# Side-chain chemistry of a minibinder against a SixA family phosphatase

The site considered here, on a SixA phosphatase family protein from Gleimia hominis, poses a problem of mixed chemistry. Acidic and basic side chains lie close together among aromatic and aliphatic groups, many of them on loops. A binder must cover nonpolar surface while compensating the polar groups that it removes from water.

The target sequence, possibly one domain of the protein, was: MRVVLMRHGEANWGYHDLGRPLTTMGMQQAGFAARHIARYVTEPLLLTSPAARAQQSAQIIAVELGVEPIVMNEIYYGDEDDLCRLVTSFTDPQIVVVGHMPTVLAAAENLVTDEESHRVRAVGGAPATHWIIDRAPNSPTRSGTLVAAGAPTLS

The starting minibinder had 73 residues: MTRRERRRYRRALRRFLAFLRLRARFFLAGLPTAEEARHFVERVARHVRFFLRHGPDALRLMFGADDGRPPDP

Modelled complex:
């Protein structure tokens, strides 16, 4: 199966965390990520955190891929172990998850082999960073391979 | 742990705590409910665990290279 883990784009500050929206830059970052992810998946299961910034990022991906996002509360409220369990509970051949730091990076580290984990960290965790990981269905954690990753440029 | 490593760690810790303080200031200004406060504490705990795991690299991993820009959530 192919698992894509993505941090949402840059968000505005705000008083109610769930309601914090993407910035204009955040929308552009999600657009870049969507186009890059589209090179590696076709009609994936698309999951998102309930946070507005994650749903907005997922909607940009949804438009690019022609799918509908599904909100999963544990992407916002859970830790990296919860996220790994969520992803591995599906039998879909391709899954895209829009979530948060530090959870998406920590989950990506836990899905790949020990020798691959430094490649995950080397990408960083800036807004809209994404990791594309191949793993065998029903395999244990720490068995996947990092196929590709992307991060926005800062300039 | 060398003197240089201790200094780097202390600088990273100060920047990490400044980030948490800023997030808390915005959060509290929103007059959160008890449930919202519980979830915020849990999210802070996940950030703290991440910092303890990665040390000074946690800042680079959360925010990218230090370019002088304010931390972004």
């Amino acid at each position: 199966m192919r698992v894509v883990l993505m941090r949402h784009g840059e968000a505005n500050w705000g008083y109610h965390d769930l309601g914090r929206p993407l910035t204009t830059m955040g929308m552009q970052q999600a657009g870049f990520a969507a186009r890059h992810i589209a090179r590696y998946v076709t009609e994936p299961l698309l999951l998102t955190s309930p946070a507005a910034r994650a749903q907005q990022s997922a909607q940009i991906i949804a438009v690019e891929l022609g799918v509908e996002p599904i909100v999963m509360n544990e992407i916002y409220y859970g830790d990296e172990d919860d996220l790994c369990r969520l992803v591995t509970s599906f039998t879909d051949p391709q899954i895209v998850v829009v979530g948060h730091m530090p959870t998406v990076l920590a989950a990506a580290e836990n899905l790949v082999t020990d020798e691959e984990s430094h490649r995950v960290r080397a990408v960083g965790g800036a807004p809209a960073t994404h990791w594309i990981i191949d793993r065998a269905p029903n395999s244990p954690t720490r068995s996947g391979t990092l196929v590709a990753a992307g991060a926005p440029t800062l300039s | 742990m060398t003197r240089r490593e201790r200094r780097r760690y202390r600088r990273a810790l100060r920047r990490f705590l400044a980030f948490l303080r800023l997030r808390a200031r915005f959060f509290l200004a929103g007059l959160p409910t008890a449930e919202e406060a519980r979830h915020f504490v849990e999210r802070v705990a996940r950030h703290v665990r991440f910092f303890l795991r990665h040390g000074p690299d946690a800042l680079r991993l959360m925010f990218g290279a230090d370019d002088g820009r304010p931390p972004d959530p």

All structures and binding outcomes described here came from computation, not from measurement. Each design was made from the parent sequence, meaning the best one found up to that point. Residues belong to the binder unless assigned to the target.

1. Leu61Tyr altered a helix 3 residue that lay against target Leu105 and Arg121 and shared a backbone hydrogen bond with target Gly125. Predicted binding was essentially unchanged, and the mutation was not kept. Tyrosine preserved these contacts, suggesting that the position could accommodate a ring without profiting from it.

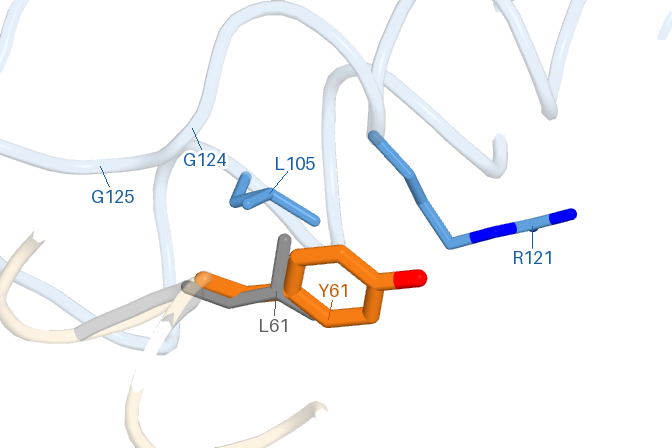
Leu61Tyr, with the old side chain in gray, the new one in orange, and target Leu105, Arg121, Gly124 and Gly125 in blue. In every panel, a dashed line is a polar contact in that particular model; the text goes by what most predictions agree on, which may be fewer bonds.

2. Phe26Asn removed a helix 1 ring that rested on target Trp13, Gly14 and Tyr15. The modelled interface neither improved nor deteriorated, so the parent sequence stayed. Asparagine only grazed target Trp13 and Tyr15, but new interactions elsewhere, including a salt bridge from Asp72 to target Arg20, may have compensated.

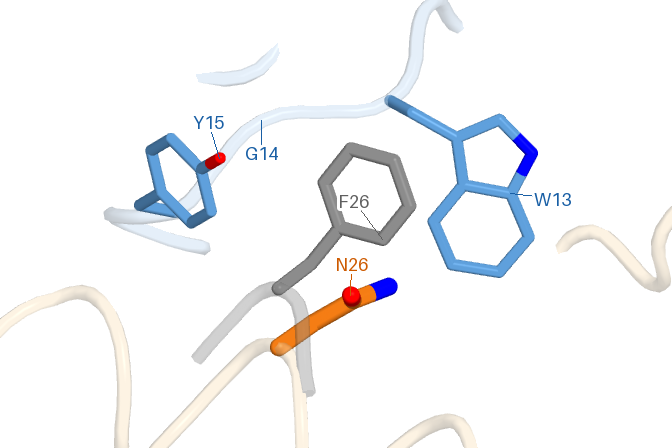
Phe26Asn beside target Trp13, Gly14 and Tyr15.

3. Phe26Asn+Leu61Tyr+Pro73Asp combined both earlier mutations with replacement of the terminal proline, which touched target Trp13 and Arg20. Predicted binding was stronger, and this design became the parent sequence. The Asp73 backbone formed hydrogen bonds with target His8 and the backbone of target Met101, while His54 bonded to target Glu109. A better anchored tail is a plausible explanation, although Pro73Asp was never tested alone.

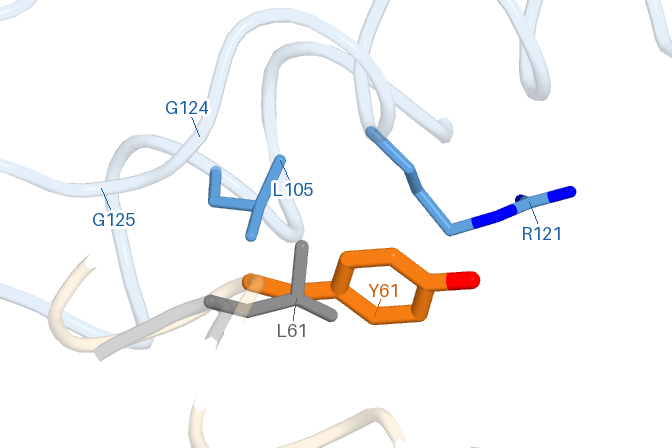
Leu61Tyr, one of the combined mutations, near target Leu105, Arg121 and Gly125.

4. Asn26Gln lengthened an amide side chain that contacted target Trp13. Predicted binding remained comparable, and asparagine was retained. Glutamine met the same indole ring, so the extra methylene apparently added little, even though Asp73 gained a salt bridge to target Arg53.

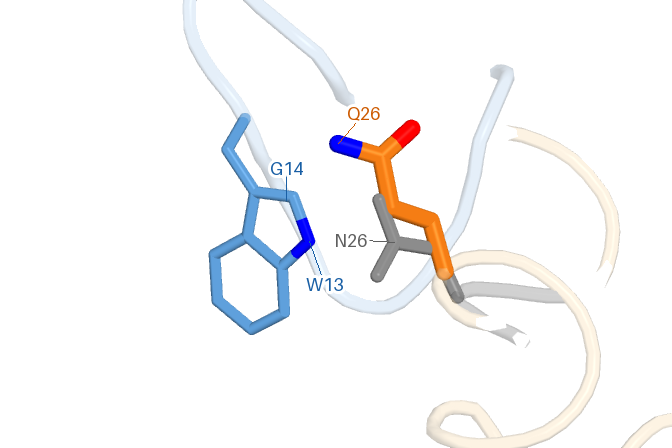
Asn26Gln next to target Trp13 and Gly14.

5. Arg23Leu replaced a helix 1 arginine that touched target Trp13 and paired with target Asp17, while lying near target Arg20 and Arg53. The modelled interface improved, and the mutation was carried forward. Leucine merely brushed target Trp13, and Asn26 gained a hydrogen bond to the backbone of target Tyr15. Relief of repulsion between positive charges probably outweighed the lost salt bridge.

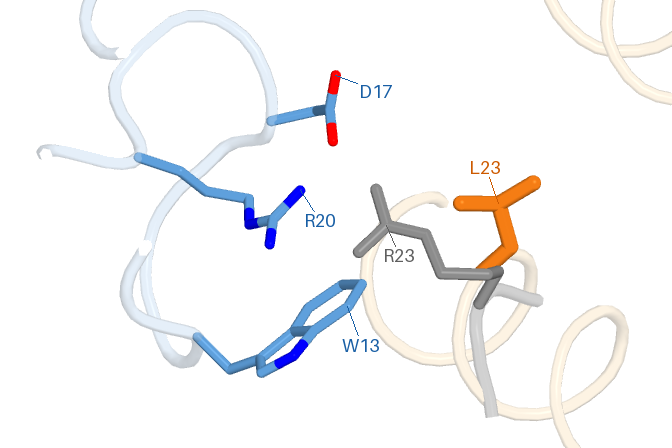
Arg23Leu with target Trp13, Asp17 and Arg20.

6. Glu42Ala shortened a helix 2 residue that had no persistent contact with the target. There was no appreciable change in predicted binding, and the parent sequence stood. Alanine likewise found no partner, consistent with a position outside the interface.

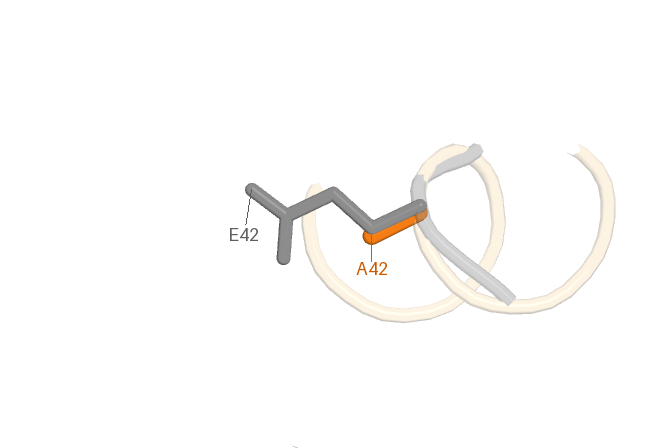
Glu42Ala, with no target residue near enough to be drawn.

7. Arg49Ile+Phe63Trp+Pro71Ile changed residues with only marginal contacts: Arg49 with target Asp79 and Glu80, Phe63 with target Arg7, Gly125 and Ala126, and Pro71 with target Trp13. Predicted binding was weaker, and the design was set aside. Ile49 made no lasting contact, Trp63 and Ile71 gained nothing, and Asp73 lost its packing against target Met101. Removing a positive charge near the target's carboxylates may have contributed, but the effects could not be separated.

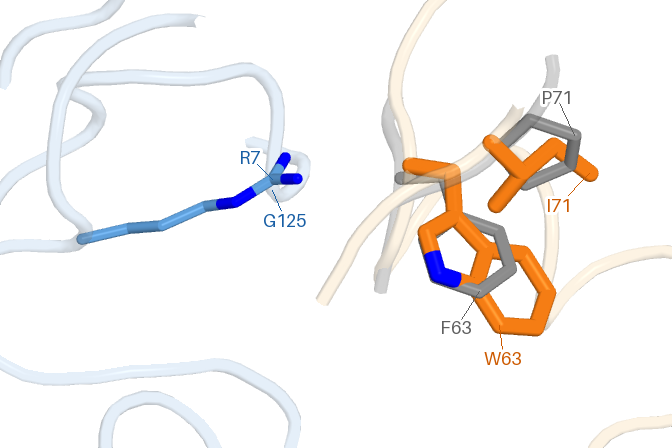
Phe63Trp and Pro71Ile, shown with target Arg7 and Gly125.

8. His47Phe exchanged a helix 2 histidine that lay on target Pro102 and hydrogen bonded to the backbone of target Met101. The modelled interface improved, making this the new parent sequence. Phenylalanine packed against both residues, whose nonpolar side chains probably suited it better than a polar imidazole. Helix 1 contacts also shifted: Phe27 reached target Asp17 and Gly30 formed a backbone hydrogen bond with target His16, while Leu22 left target Trp13 and Asn26 lost its bond to target Tyr15.

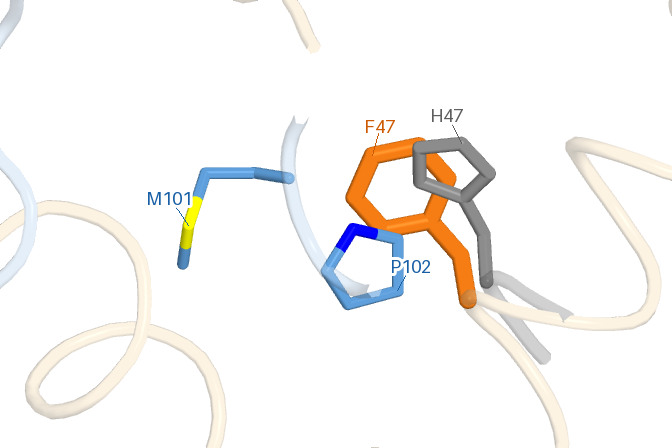
His47Phe alongside target Met101 and Pro102.

9. Leu22Arg placed a charge at a helix 1 position that no longer touched the target consistently. Weaker predicted binding followed, and leucine was kept. Although Arg22 reached target Trp13, Phe27 and Gly30 lost their new contacts, and Arg43 lost a hydrogen bond to target Tyr76. The local gain seems to have cost a better fit elsewhere.

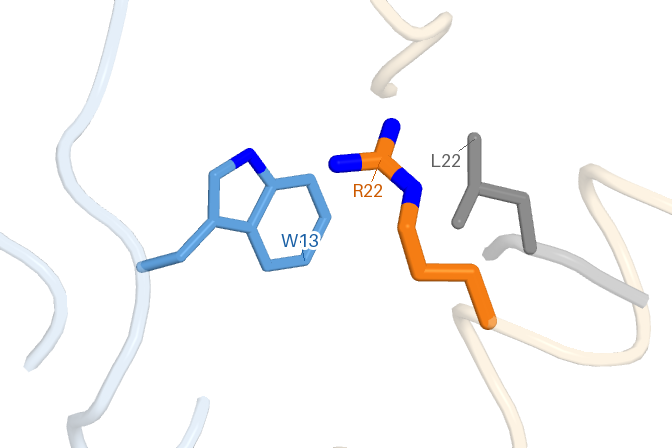
Leu22Arg near target Trp13.

10. Arg43Glu reversed the charge of a helix 2 residue that formed a salt bridge with target Asp17 and a hydrogen bond with target Tyr76, close to target Arg53. The modelled interface deteriorated severely, and the mutation was discarded. The binder could no longer be placed reliably. Glutamate presumably repelled target Asp17, a penalty that any attraction to target Arg53 failed to offset.

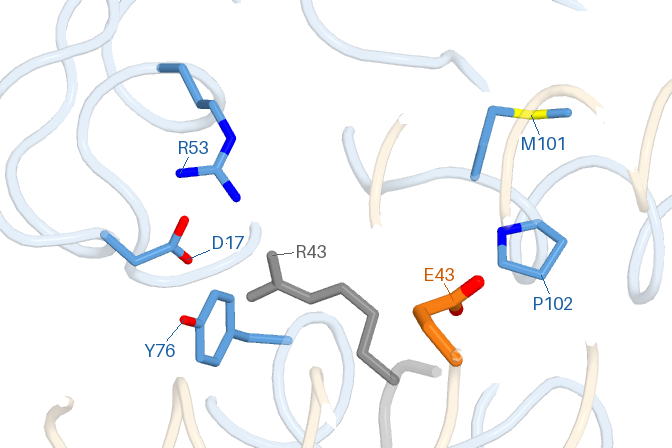
Arg43Glu superimposed on the parent's pose, with target Asp17, Arg53 and Tyr76.

11. Arg46Gln+Arg49Gln+Phe50Gln altered a stretch of helix 2. Arg46 lay along target Gly78, Asp79 and Pro102, Arg49 now paired with target Asp79 and Glu80, and Phe50 covered target Pro102, Leu105 and Ala106. Predicted binding was far weaker, leaving the parent sequence in place. No dependable arrangement of the complex emerged. Neutral amides probably replaced neither the ion pairs nor the nonpolar packing, though no single mutation could be blamed.

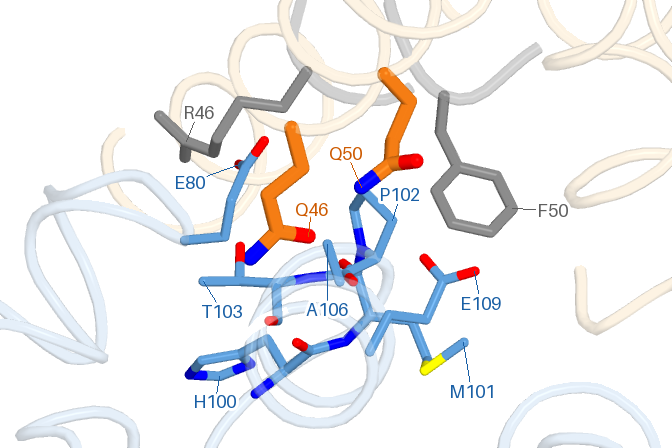
Arg46Gln and Phe50Gln overlaid on the parent's pose, near target Glu80, Pro102 and Ala106.

12. Phe50Ile changed only the ring covering target Pro102, Leu105 and Ala106. The modelled interface deteriorated sharply, and phenylalanine was retained. Of these residues, isoleucine reached only target Pro102, and Gly30 and Phe63 also lost contacts. Hydrophobicity alone appeared insufficient, perhaps because a shorter, branched side chain could not span the patch.

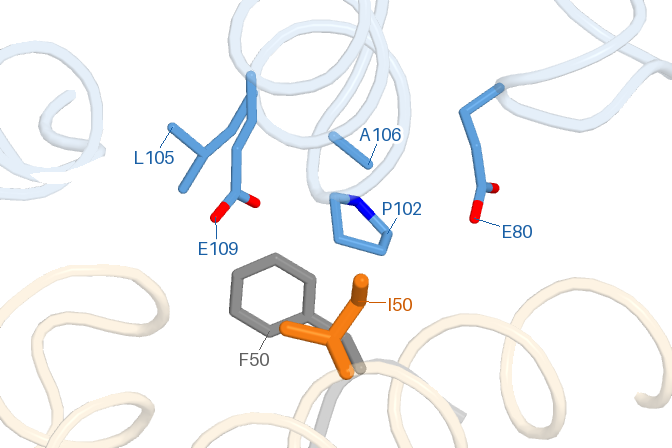
Phe50Ile facing target Pro102, Leu105 and Ala106.

13. Arg46Gln+Phe63Tyr+Pro71Ser replaced the arginine on target Gly78, Asp79 and Pro102, the phenylalanine now on target Arg7 and Met101, and the proline skimming target Trp13. Predicted binding became much weaker, and none was adopted. Gln46 stayed in contact and bonded to the backbone of target Gly78, but Tyr63 lost target Met101 and Ser71 disengaged. Leu23 and Asn26 also left target Trp13, suggesting a broad loss of packing whose source remained unresolved.

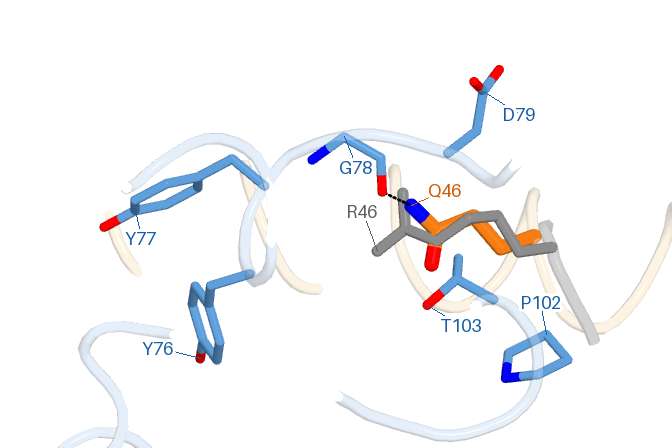
Arg46Gln among target Tyr77, Gly78, Asp79 and Pro102.

14. His54Asn substituted a helix 2 residue that hydrogen bonded to target Glu109 and leaned against target Arg121. A large deterioration of the modelled interface ruled the design out. Asparagine lost the bond and scarcely met target Arg121, while Phe27, Gly30 and Arg46 lost contacts elsewhere. The amide was probably too short to stand in for the imidazole.

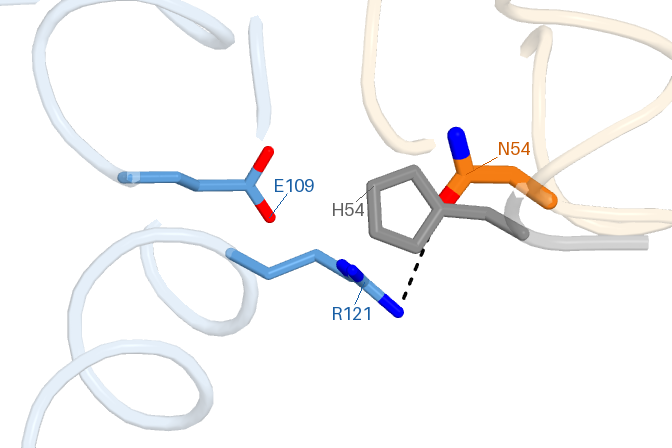
His54Asn with target Glu109 and Arg121.

15. Asn26Ala trimmed the amide resting on target Trp13. Predicted binding was weaker, so asparagine remained. Alanine still touched the indole, but the backbone bond between Gly30 and target His16 disappeared. Since phenylalanine and glutamine had each matched asparagine earlier, some minimum size may matter, although the local contacts did not explain the result.

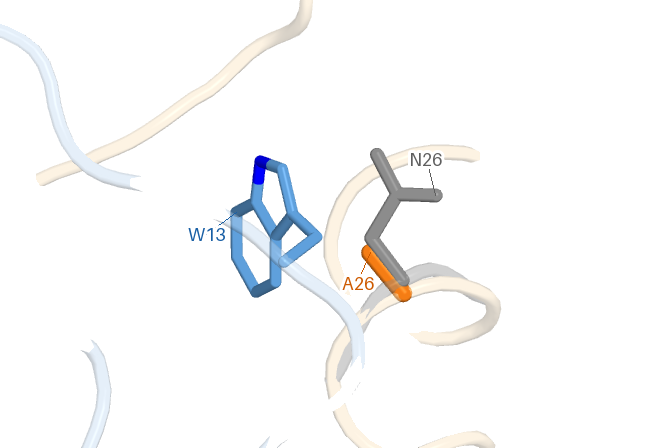
Asn26Ala beside target Trp13.

16. His54Glu introduced an acid in place of the histidine contacting target Glu109 and Arg121. The design had far weaker predicted binding and was dropped. Glu54 formed a salt bridge with target Arg121, yet the bond to target Glu109 vanished, as did the same distant contacts lost with asparagine. Both substitutions suggested that histidine helped to seat the whole binder through target Glu109.

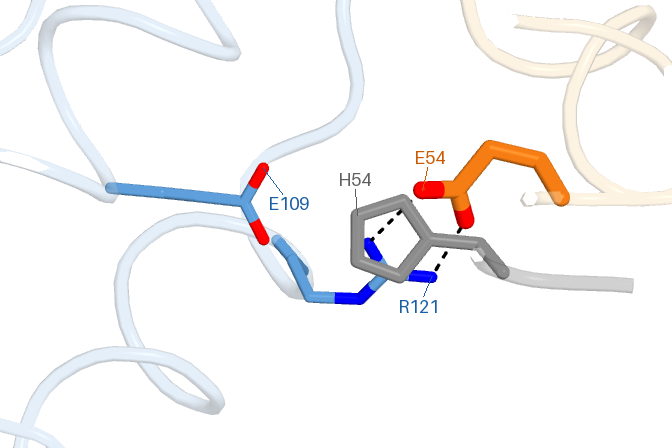
His54Glu near target Glu109 and Arg121.

17. Leu23Phe+Glu36Asp+Phe47Val changed the leucine now packed against target Trp13, a glutamate hydrogen bonded to target His16, and the ring on target Met101 and Pro102. The modelled interface deteriorated greatly, and the parent sequence was kept. The binder's placement was too uncertain to assign contacts. The shorter Asp36 and Val47 may have missed their partners, or Phe23 may have crowded its surroundings.

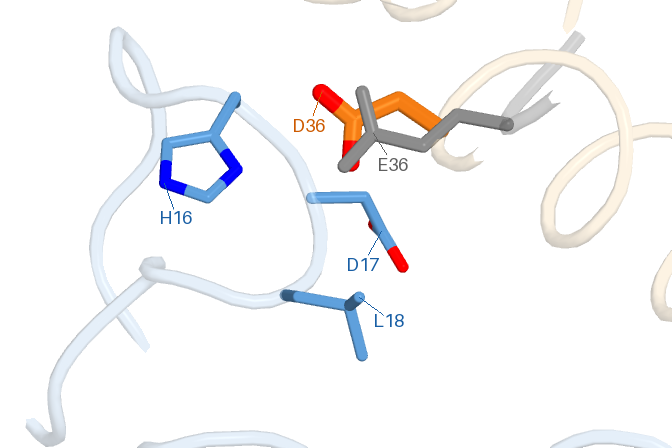
Glu36Asp mapped onto the parent's pose, beside target His16, Asp17 and Leu18.

18. Asn26Phe+Arg43Tyr+Arg69Asp replaced the amide on target Trp13, the arginine bonded to target Asp17 and Tyr76, and a tail arginine that paired with target Glu10 and touched target Pro127. Predicted binding was much weaker, and the design was not retained. Phe26 contacted target Trp13, Asp17 and Arg20, but Tyr43 only grazed target Met101 and Asp69 had no stable partner. The lost salt bridges were a likely cause, in keeping with Arg43Glu, though these mutations were tested only together.

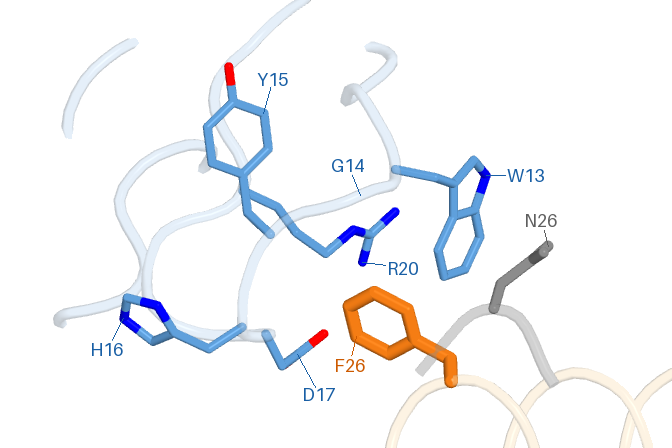
Asn26Phe with target Trp13, Tyr15, Asp17 and Arg20.

The best sequence overall was design 8, which carried Arg23Leu+Phe26Asn+His47Phe+Leu61Tyr+Pro73Asp. Its predicted binding was far stronger than that of the starting minibinder, and its interface was modelled with confidence.

Its sequence was: MTRRERRRYRRALRRFLAFLRLLARNFLAGLPTAEEARHFVERVARFVRFFLRHGPDALRYMFGADDGRPPDD

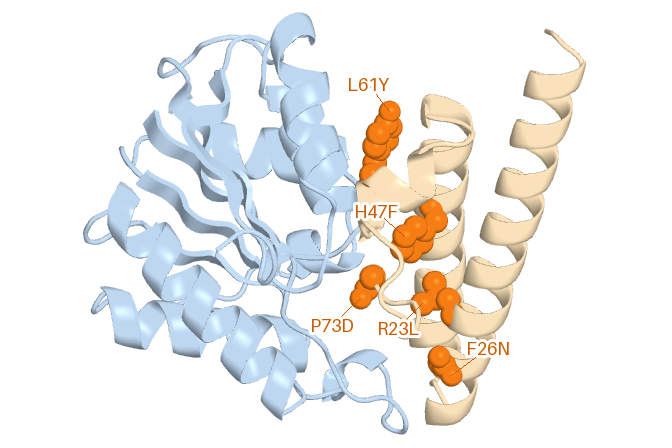
The final complex, with the target in pale blue, the binder in pale orange and the side chains that differ from the start as orange spheres.

The predictions favored an interface carried by helix 2, with phenylalanines at positions 47 and 50 covering the nonpolar patch of target Met101, Pro102, Leu105 and Ala106. Around it, they favored specific polar partners: Arg43 for target Asp17 and Tyr76, and His54 for target Glu109. Beside target Trp13, leucine was preferred to arginine at position 23, and asparagine to alanine at position 26. Support was less direct, coming only from combined mutations, for Arg46 and Arg49 near target Asp79 and Glu80, and for a terminal Asp73, which in the final model paired with target Arg20 and Arg53 and bonded to target His8 and His100. The predictions argued against arginine at positions 22 and 23, acids at 43 and 54, and smaller side chains at 50 and 54, even where the replacement offered a new contact of its own.